The binder covers a patch of the target that mixes three kinds of surface: an acidic stretch, a loop rich in phenylalanine, and a loop whose backbone is open to hydrogen bonding. The target is a DUF4065 domain-containing protein from Enterobacterales, and the binder is an 86-residue minibinder that meets it with two helices. Structures and outcomes alike are computed, not measured: each effect is read by comparing how a structure prediction model scores the interface with and without the change.

Target sequence: MYSSEQLANKFIELGISTGNLITPMQAQKLTYIAHGISLGHSGIKLLDEPVCAWRYGPVIPSLYHALKHHGSEGIHRPVPDSAFFFAPPPELEEYANNVVNLVHKTYARYSGQTLSEFTHRTGTPWQRTYAAGESIIDDQLIKDYYQRLMAKDPACIGL

Starting binder sequence: MKKEKEKKIKRLKNAFKGMAKTLKSRHRLFLRYLEKQLKKAKKKKGKDKKELLKEIKKMIKAFKKDMKELIEDQIEDLEEMLEEIE

Folding the sequences together gives this model.
């Protein structure tokens, strides 16, 4: 399991290396989607932090805090993970790297607003949690949702 | 009106639970990484040990700053939510 900043920094690095910088909203949503796909495909929890149902969608609050100073512009360098700022960041294991690469190839072409819409619709883990007045989106809801999503369109998921 | 106010109070209470879990998760992640770095420092000697211990102290200071800022953001969010109940 990883911090939100470890996962998001891999997406940021991919954006830099491909010349298509990602925005804070993209980083937020791609990290959430990677966690969901891993839960749905393999039952493996990538994120060791809560995903919360905020008014306008699922948010990883610590990542929101880390990224909010960038506004809406593309991120030019990895954000410091405060726990790892003065040491080499721990590398993702092979499985986690494969999930991040798949999610980037599949979803990084979408704007942050579009990714927000995908995760904000009726029937999503966010909507069910928010409608119940709960704050924390249960990983089981996320797992069930992404299992059903992949069953409908397995070609989207190369895992 | 009374029902809508009760719904907002429920959301505020649940938001506090989410905020508490966020802080706990960040603290757990930090302690896990700190333990690994301290184990590395125990195995080192001389200048290399002194340098790693110096970096660990910087890491602790940075973590303290990060947690303070996160708590301040959470307090601002709680204040905004409380104002909406009125």
């Amino acid at each position: 399991m990883y911090s939100s900043e470890q996962l998001a920094n891999k997406f940021i690095e991919l954006g830099i290396s491909t010349g298509n910088l990602i925005t804070p909203m993209q980083a937020q949503k791609l990290t959430y989607i990677a966690h969901g796909i891993s839960l749905g495909h393999s039952g493996i929890k990538l994120l060791d932090e809560p995903v919360c149902a905020w008014r306008y969608g699922p948010v990883i609050p610590s990542l929101y805090h880390a990224l909010k100073h960038h506004g809406s512009e593309g991120i030019h360098r990895p954000v410091p993970d405060s726990a790892f700022f003065f040491a080499p960041p721990p590398e993702l294991e092979e499985y986690a790297n494969n999930v991040v690469n798949l999610v980037h190839k599949t979803y990084a072409r979408y704007s942050g607003q579009t990714l927000s819409e995908f995760t904000h619709r009726t029937g999503t883990p966010w909507q069910r949690t928010y409608a119940a007045g709960e704050s924390i989106i249960d990983d089981q809801l996320i797992k069930d949702y992404y299992q059903r999503l992949m069953a409908k369109d397995p070609a989207c998921i190369g895992l | 009106m009374k029902k809508e106010k009760e719904k907002k109070i429920k959301r505020l209470k649940n938001a506090f639970k989410g905020m508490a879990k966020t802080l706990k998760s960040r603290h757990r992640l930090f302690l896990r990484y700190l333990e690994k770095q301290l184990k590395k420092a125990k195995k080192k000697k001389g200048k290399d040990k002194k340098e790693l211990l110096k970096e660990i102290k910087k890491m602790i200071k940075a973590f303290k700053k990060d947690m303070k800022e996160l708590i301040e953001d959470q307090i601002e969010d709680l204040e905004e939510m409380l104002e909406e109940i009125e």

In the starting model, the binder's first helix does much of the polar work. Arg26 forms salt bridges with the target's Glu5 and Glu49, while Arg28 and Arg32 pair with Asp48. Lys10, Arg11 and Asn14 hydrogen-bond to the target's backbone at Ala132, Tyr130 and Gly133. On the second helix, Leu70 rests on the target's His65, and Asp73 pairs with Lys68. Every trial below changes the best design so far, called the reference.

**Trial 1: positions 14 and 15**

The swaps are histidine in place of Asn14 and tyrosine in place of Ala15, both on the first helix. The pair ranks lower, and the reference stays. His14 keeps the hydrogen bond to the backbone of the target's Gly133, and Tyr15 gains contact with Trp54. However, Lys10 and Arg11 lose their hydrogen bonds to the target's backbone. The larger side chains may disturb those neighbours, though the trial cannot say which swap matters.

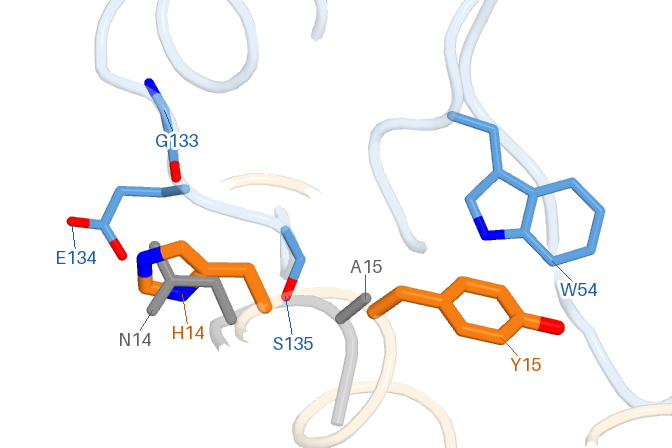
Histidine in place of Asn14 and tyrosine in place of Ala15, with the old side chains gray, the new ones orange, and the target's Trp54, Gly133, Glu134 and Ser135 blue. In every panel, a dashed line is a polar contact in that particular model; the text follows the consensus of the predictions, so the two can differ.

**Trial 2: position 69**

Here glutamine takes the place of Glu69 on the second helix. The design ranks lower and is not carried forward. Glu69 has only a slight contact with the target's His65, and glutamine is not placed reliably at all. The two side chains are close in size, so the lost negative charge is the likelier cause, with His65 and Lys68 on the facing surface.

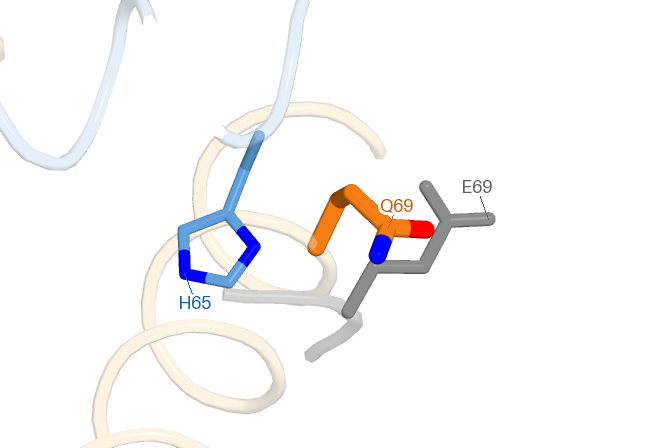
Glutamine in place of Glu69, near the target's His65.

**Trial 3: positions 11 and 58**

This trial puts valine in place of Arg11 and isoleucine in place of Lys58. Together they rank far lower, so the reference is unchanged. Arg11 had hydrogen-bonded to the backbone of the target's Tyr130 and lain against Tyr130 and Gly133; Lys58 had touched Phe86. Neither replacement is modelled in a dependable position. Valine cannot form arginine's side-chain hydrogen bond, which may account for part of the loss, but the swaps are not separated here.

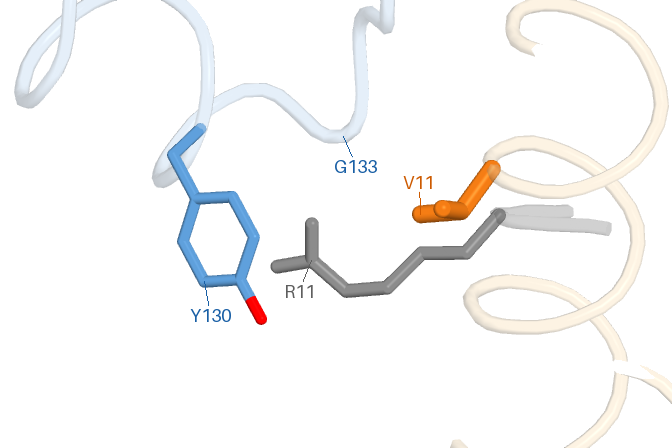
Valine in place of Arg11, near the target's Tyr130 and Gly133.

**Trial 4: position 11**

Asparagine now replaces Arg11, with nothing else altered. The swap is predicted to be very harmful, and the reference stands. The contacts with the target's Tyr130 and Gly133 are no longer reliably modelled. Asparagine is polar but shorter and uncharged, so polarity alone does not seem to be enough; the length or charge of arginine probably matters.

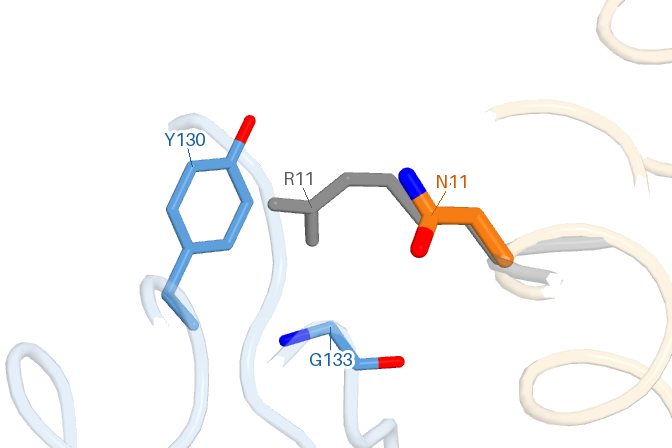
Asparagine in place of Arg11, near the target's Tyr130 and Gly133.

**Trial 5: position 70**

Tyrosine goes in place of Leu70 on the second helix. It ranks lower than the reference, which is kept. Tyr70 still lies against the target's His65 and adds Pro61, while the binder's Phe30 loses its contact with Ala83. The new contacts alone would not suggest a loss; the bulkier ring may fit less well than leucine.

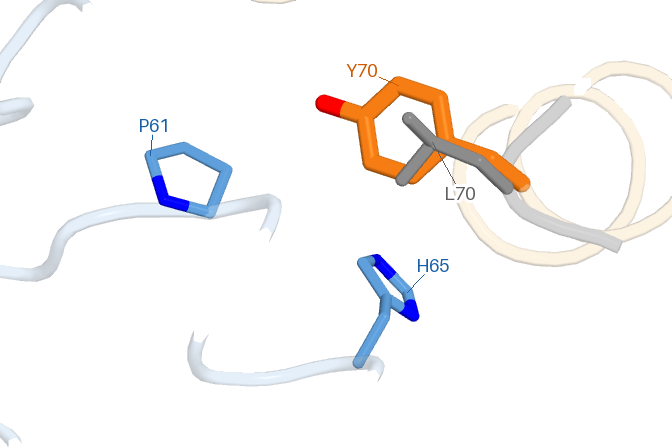
Tyrosine in place of Leu70, near the target's Pro61 and His65.

**Trial 6: positions 17 and 29**

The swaps are arginine in place of Lys17 and glycine in place of Leu29. The pair ranks far lower and is dropped. Lys17 had only a faint contact with the target's Ile136, whereas Leu29 had rested on Ser3, Asp48 and Glu49. Neither new residue is placed with any assurance. Glycine has no side chain to cover that surface, a plausible contributor, although the two swaps were made together.

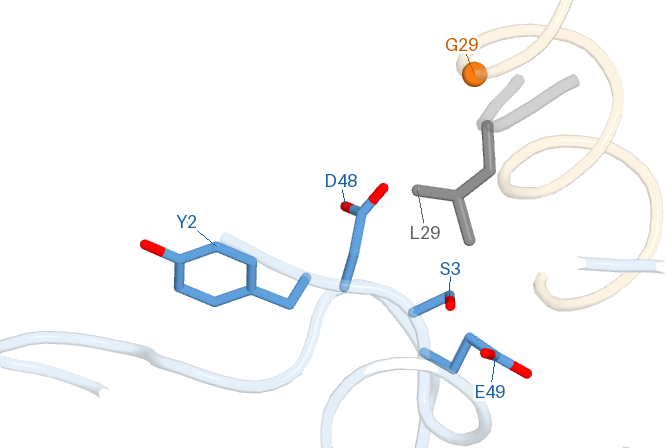
Glycine in place of Leu29, near the target's Tyr2, Ser3, Asp48 and Glu49.

**Trial 7: positions 26 and 80**

Lysine replaces Arg26, and aspartate replaces Glu80. The pair is predicted to be harmless, ranking level with the reference, which stays. Lys26 keeps the salt bridges to the target's Glu5 and Glu49 and the contact with Ser62, but not the hydrogen bond to Ser82. Position 80 has no steady contact in either form. Retaining the positive charge probably explains why so little changes.

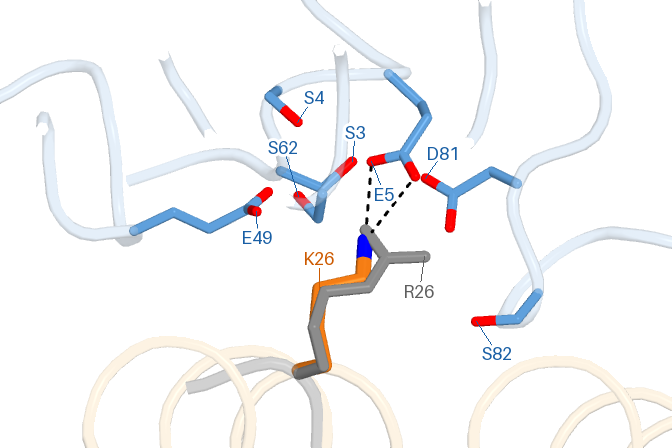
Lysine in place of Arg26, near the target's Ser3, Ser4, Glu5, Glu49, Ser62, Asp81 and Ser82.

**Trial 8: positions 15 and 77**

Serine is placed at Ala15 and histidine at Asp77. This design ranks higher and becomes the new reference. Position 15 has the same slight contact with the target's Ser135 as before. His77, by contrast, now lies against Trp54, which Asp77 only grazed. An aromatic side chain suits an aromatic neighbour, so His77 may be the larger contributor, but the pair was not split. Lys7 also gains a hydrogen bond to the backbone of Ala131, and Lys10 a salt bridge with Glu134.

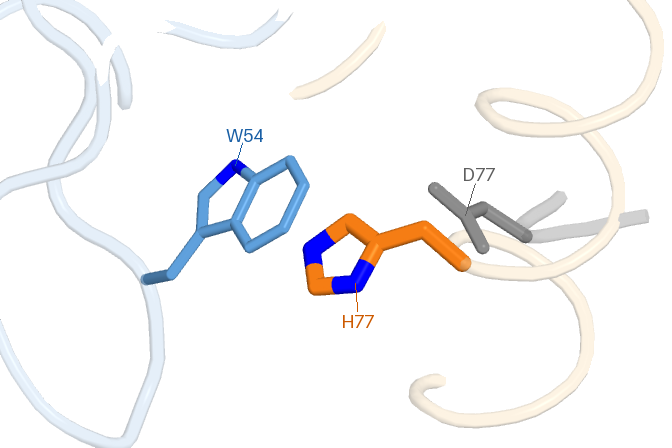
Histidine in place of Asp77, near the target's Trp54.

**Trial 9: position 63**

Leucine takes the place of Phe63 on the second helix. It ranks lower, leaving the reference as it was. Phe63 has no steady contact with the target in this reference, and Leu63 only brushes Phe85. The contacts therefore do not explain the loss.

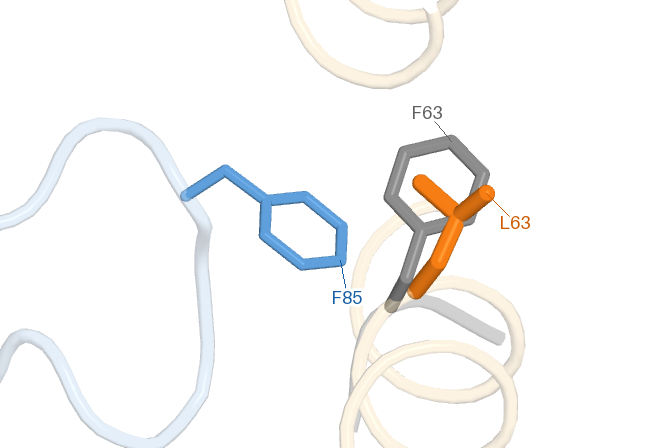
Leucine in place of Phe63, near the target's Phe85.

**Trial 10: position 30**

Lysine goes in place of Phe30 on the first helix. The swap is predicted to be harmful and is not kept. Lys30 gains a salt bridge with the target's Asp81 and a hydrogen bond to Ser82, yet Arg28 and Asp66 lose hydrogen bonds to Asp48 and His65. A charged side chain may suit the neighbourhood of Ala83 and Phe85 less well than an aromatic one, whatever it gains at Asp81.

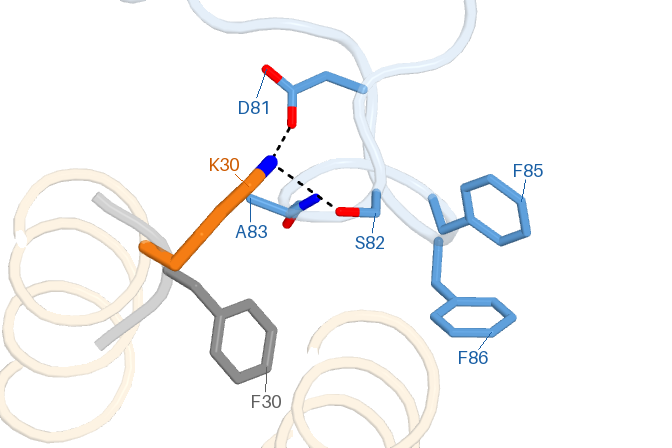
Lysine in place of Phe30, near the target's Asp81, Ser82, Ala83, Phe85 and Phe86.

**Trial 11: positions 33 and 63**

Glutamate replaces Tyr33, and asparagine replaces Phe63. The outcome is about even, and the reference remains. Glu33 lies against the target's Ala83 and Phe84, where Tyr33 had only grazed Ala87. Asn63 lightly touches Ser82 and Phe85. The added contacts bring no predicted gain, and two opposing effects could be hidden in the pair.

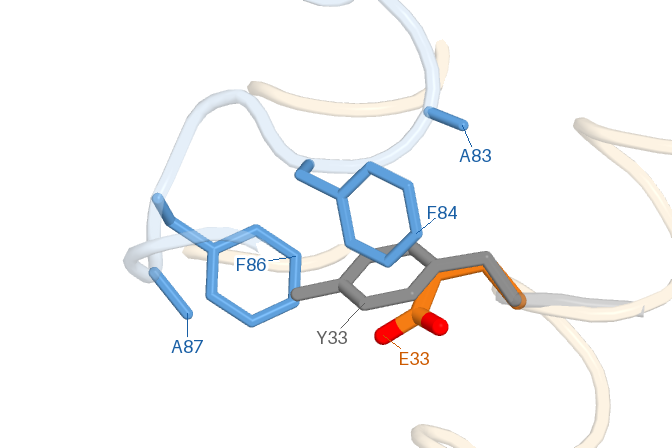
Glutamate in place of Tyr33, near the target's Ala83, Phe84, Phe86 and Ala87.

**Trial 12: positions 25 and 66**

The swaps are glutamine in place of Ser25 and serine in place of Asp66. Together they rank lower, and neither is carried on. Gln25 reaches both Asp48 and Glu49 on the target. Ser66, however, gives up the hydrogen bond to His65 and keeps only a light contact with Ser82. Serine's small size may leave that spot thinly covered, though Gln25 could also share the blame.

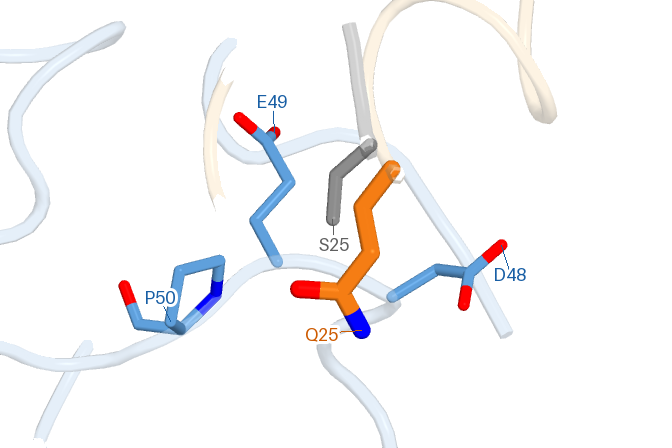
Glutamine in place of Ser25, near the target's Asp48, Glu49 and Pro50.

**Trial 13: position 7**

Leucine takes the place of Lys7, near the start of the first helix. It ranks higher and becomes the reference. Lys7 had hydrogen-bonded to the backbone of the target's Ala131; Leu7 makes only light contacts with Ala131, Ala132 and Gly133. A nonpolar side chain may suit those alanines better. Elsewhere, Arg26 regains its hydrogen bond to Ser82, and Phe30 its contact with Ala83.

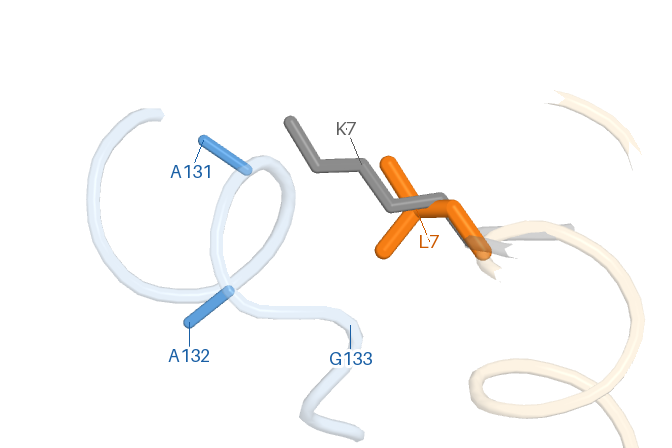
Leucine in place of Lys7, near the target's Ala131, Ala132 and Gly133.

**Trial 14: positions 26 and 66**

Lysine again replaces Arg26, this time alongside tyrosine in place of Asp66. The pair ranks higher and forms the new reference. Lys26 retains the salt bridges to the target's Glu5 and Glu49 but loses one to Asp81. Tyr66 gives up hydrogen bonds to His65 and Ser82 while resting on both residues. Its broader aromatic surface may help there, but the swaps were not tested apart.

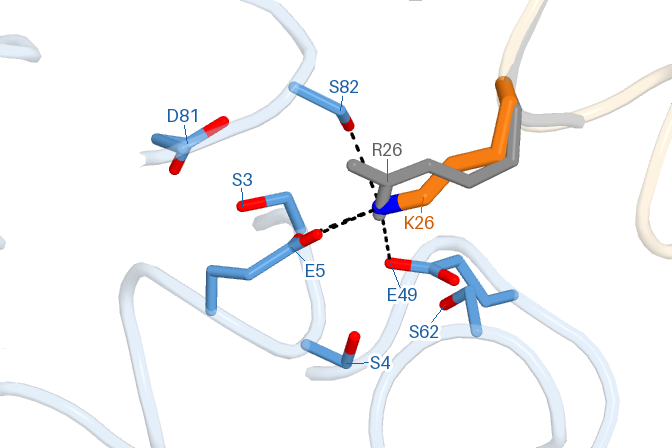
Lysine in place of Arg26, near the target's Ser3, Ser4, Glu5, Glu49, Ser62, Asp81 and Ser82.

**Trial 15: positions 21 and 84**

Glutamate goes in place of Lys21, and aspartate in place of Glu84. The pair is predicted to be harmless, and the reference is retained. Glu21 still lies against the target's Pro50 and Ile136, and Asp84 keeps the salt bridge with Arg55. Both roles survive, which fits the even result.

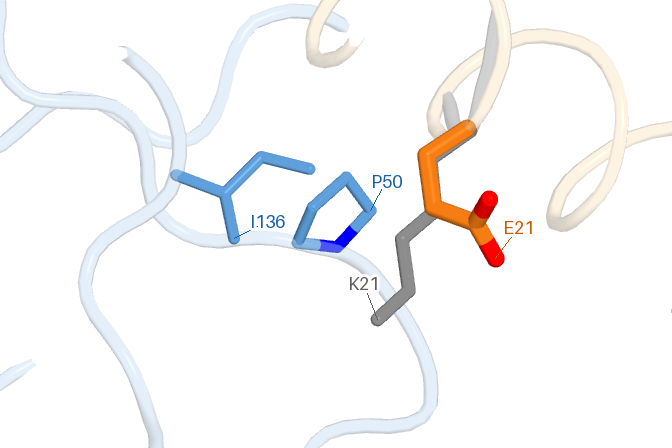
Glutamate in place of Lys21, near the target's Pro50 and Ile136.

**Trial 16: position 21**

Glutamate replaces Lys21 once more, now alone. It ranks about level, so the reference does not change. The contacts with the target's Pro50 and Ile136 persist, although Ser25 loses a hydrogen bond to the backbone of Asp48. Neither partner is charged, so the sign of the charge at position 21 probably matters little.

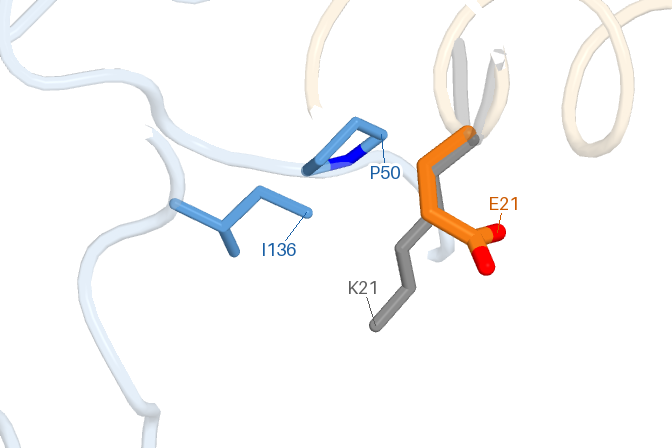
Glutamate in place of Lys21 as a single swap, near the target's Pro50 and Ile136.

**Trial 17: positions 22 and 72**

Valine takes the place of Thr22, and lysine that of Glu72. The outcome is again about even, and the reference holds. Val22 lies more firmly on the target's Pro50 and Pro61, but Lys21 loses contact with Pro50 and Asn14 with Glu134. Position 72 has no steady contact either way. The small gains and losses may simply offset one another.

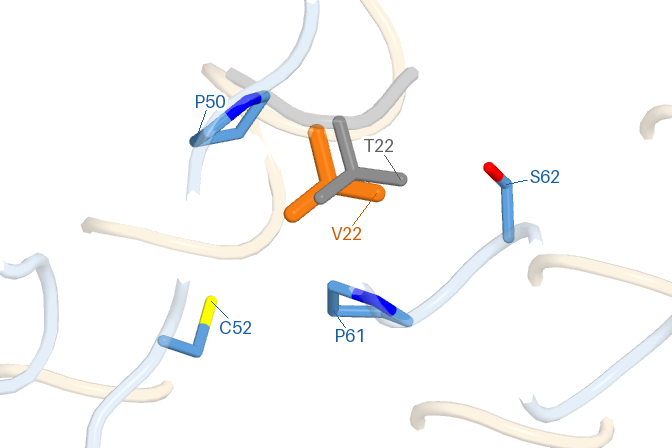
Valine in place of Thr22, near the target's Pro50, Cys52, Pro61 and Ser62.

**The final design**

The best design is the reference set in trial 14. It carries Leu7, Ser15, Lys26, Tyr66 and His77, and ranks far higher than the starting design.

Final binder sequence: MKKEKELKIKRLKNSFKGMAKTLKSKHRLFLRYLEKQLKKAKKKKGKDKKELLKEIKKMIKAFKKYMKELIEDQIEHLEEMLEEIE

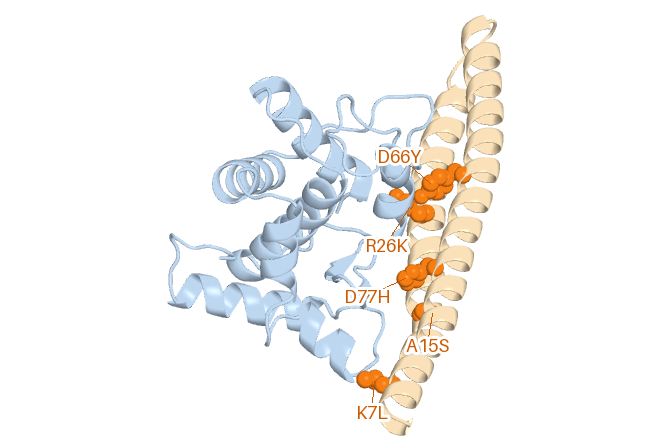
The whole final complex, with the target pale blue, the binder pale orange, and the side chains that differ from the start shown as orange spheres.

**What this target wants from a binder**

The predictions most clearly favor arginine at position 11, where it hydrogen-bonds to the backbone of the target's Tyr130; asparagine alone is very harmful there. Position 26 calls for a positive charge facing Glu5 and Glu49, and lysine appears to serve as well as arginine, though it was only tried in pairs. Arg28 and Arg32, which face Asp48, were never varied.

Nonpolar side chains are favored at several places. Leucine is better than lysine at position 7 and better than tyrosine at 70. Phenylalanine is better than lysine at 30 and better than leucine at 63, although the contacts at 63 do not say why. Leu29 also looks worth keeping, with the caution that glycine was tested only beside another swap.

Along the second helix, Glu69 should keep its charge. Aromatic residues at 66, beside His65 and Ser82, and at 77, beside Trp54, belong to pairs that rank higher, so their individual shares remain open. Position 21 tolerates either charge.

What to avoid, by these predictions, is trimming Arg11, placing a charge at position 30, or trusting added contacts by themselves: several swaps gain contacts and still rank lower.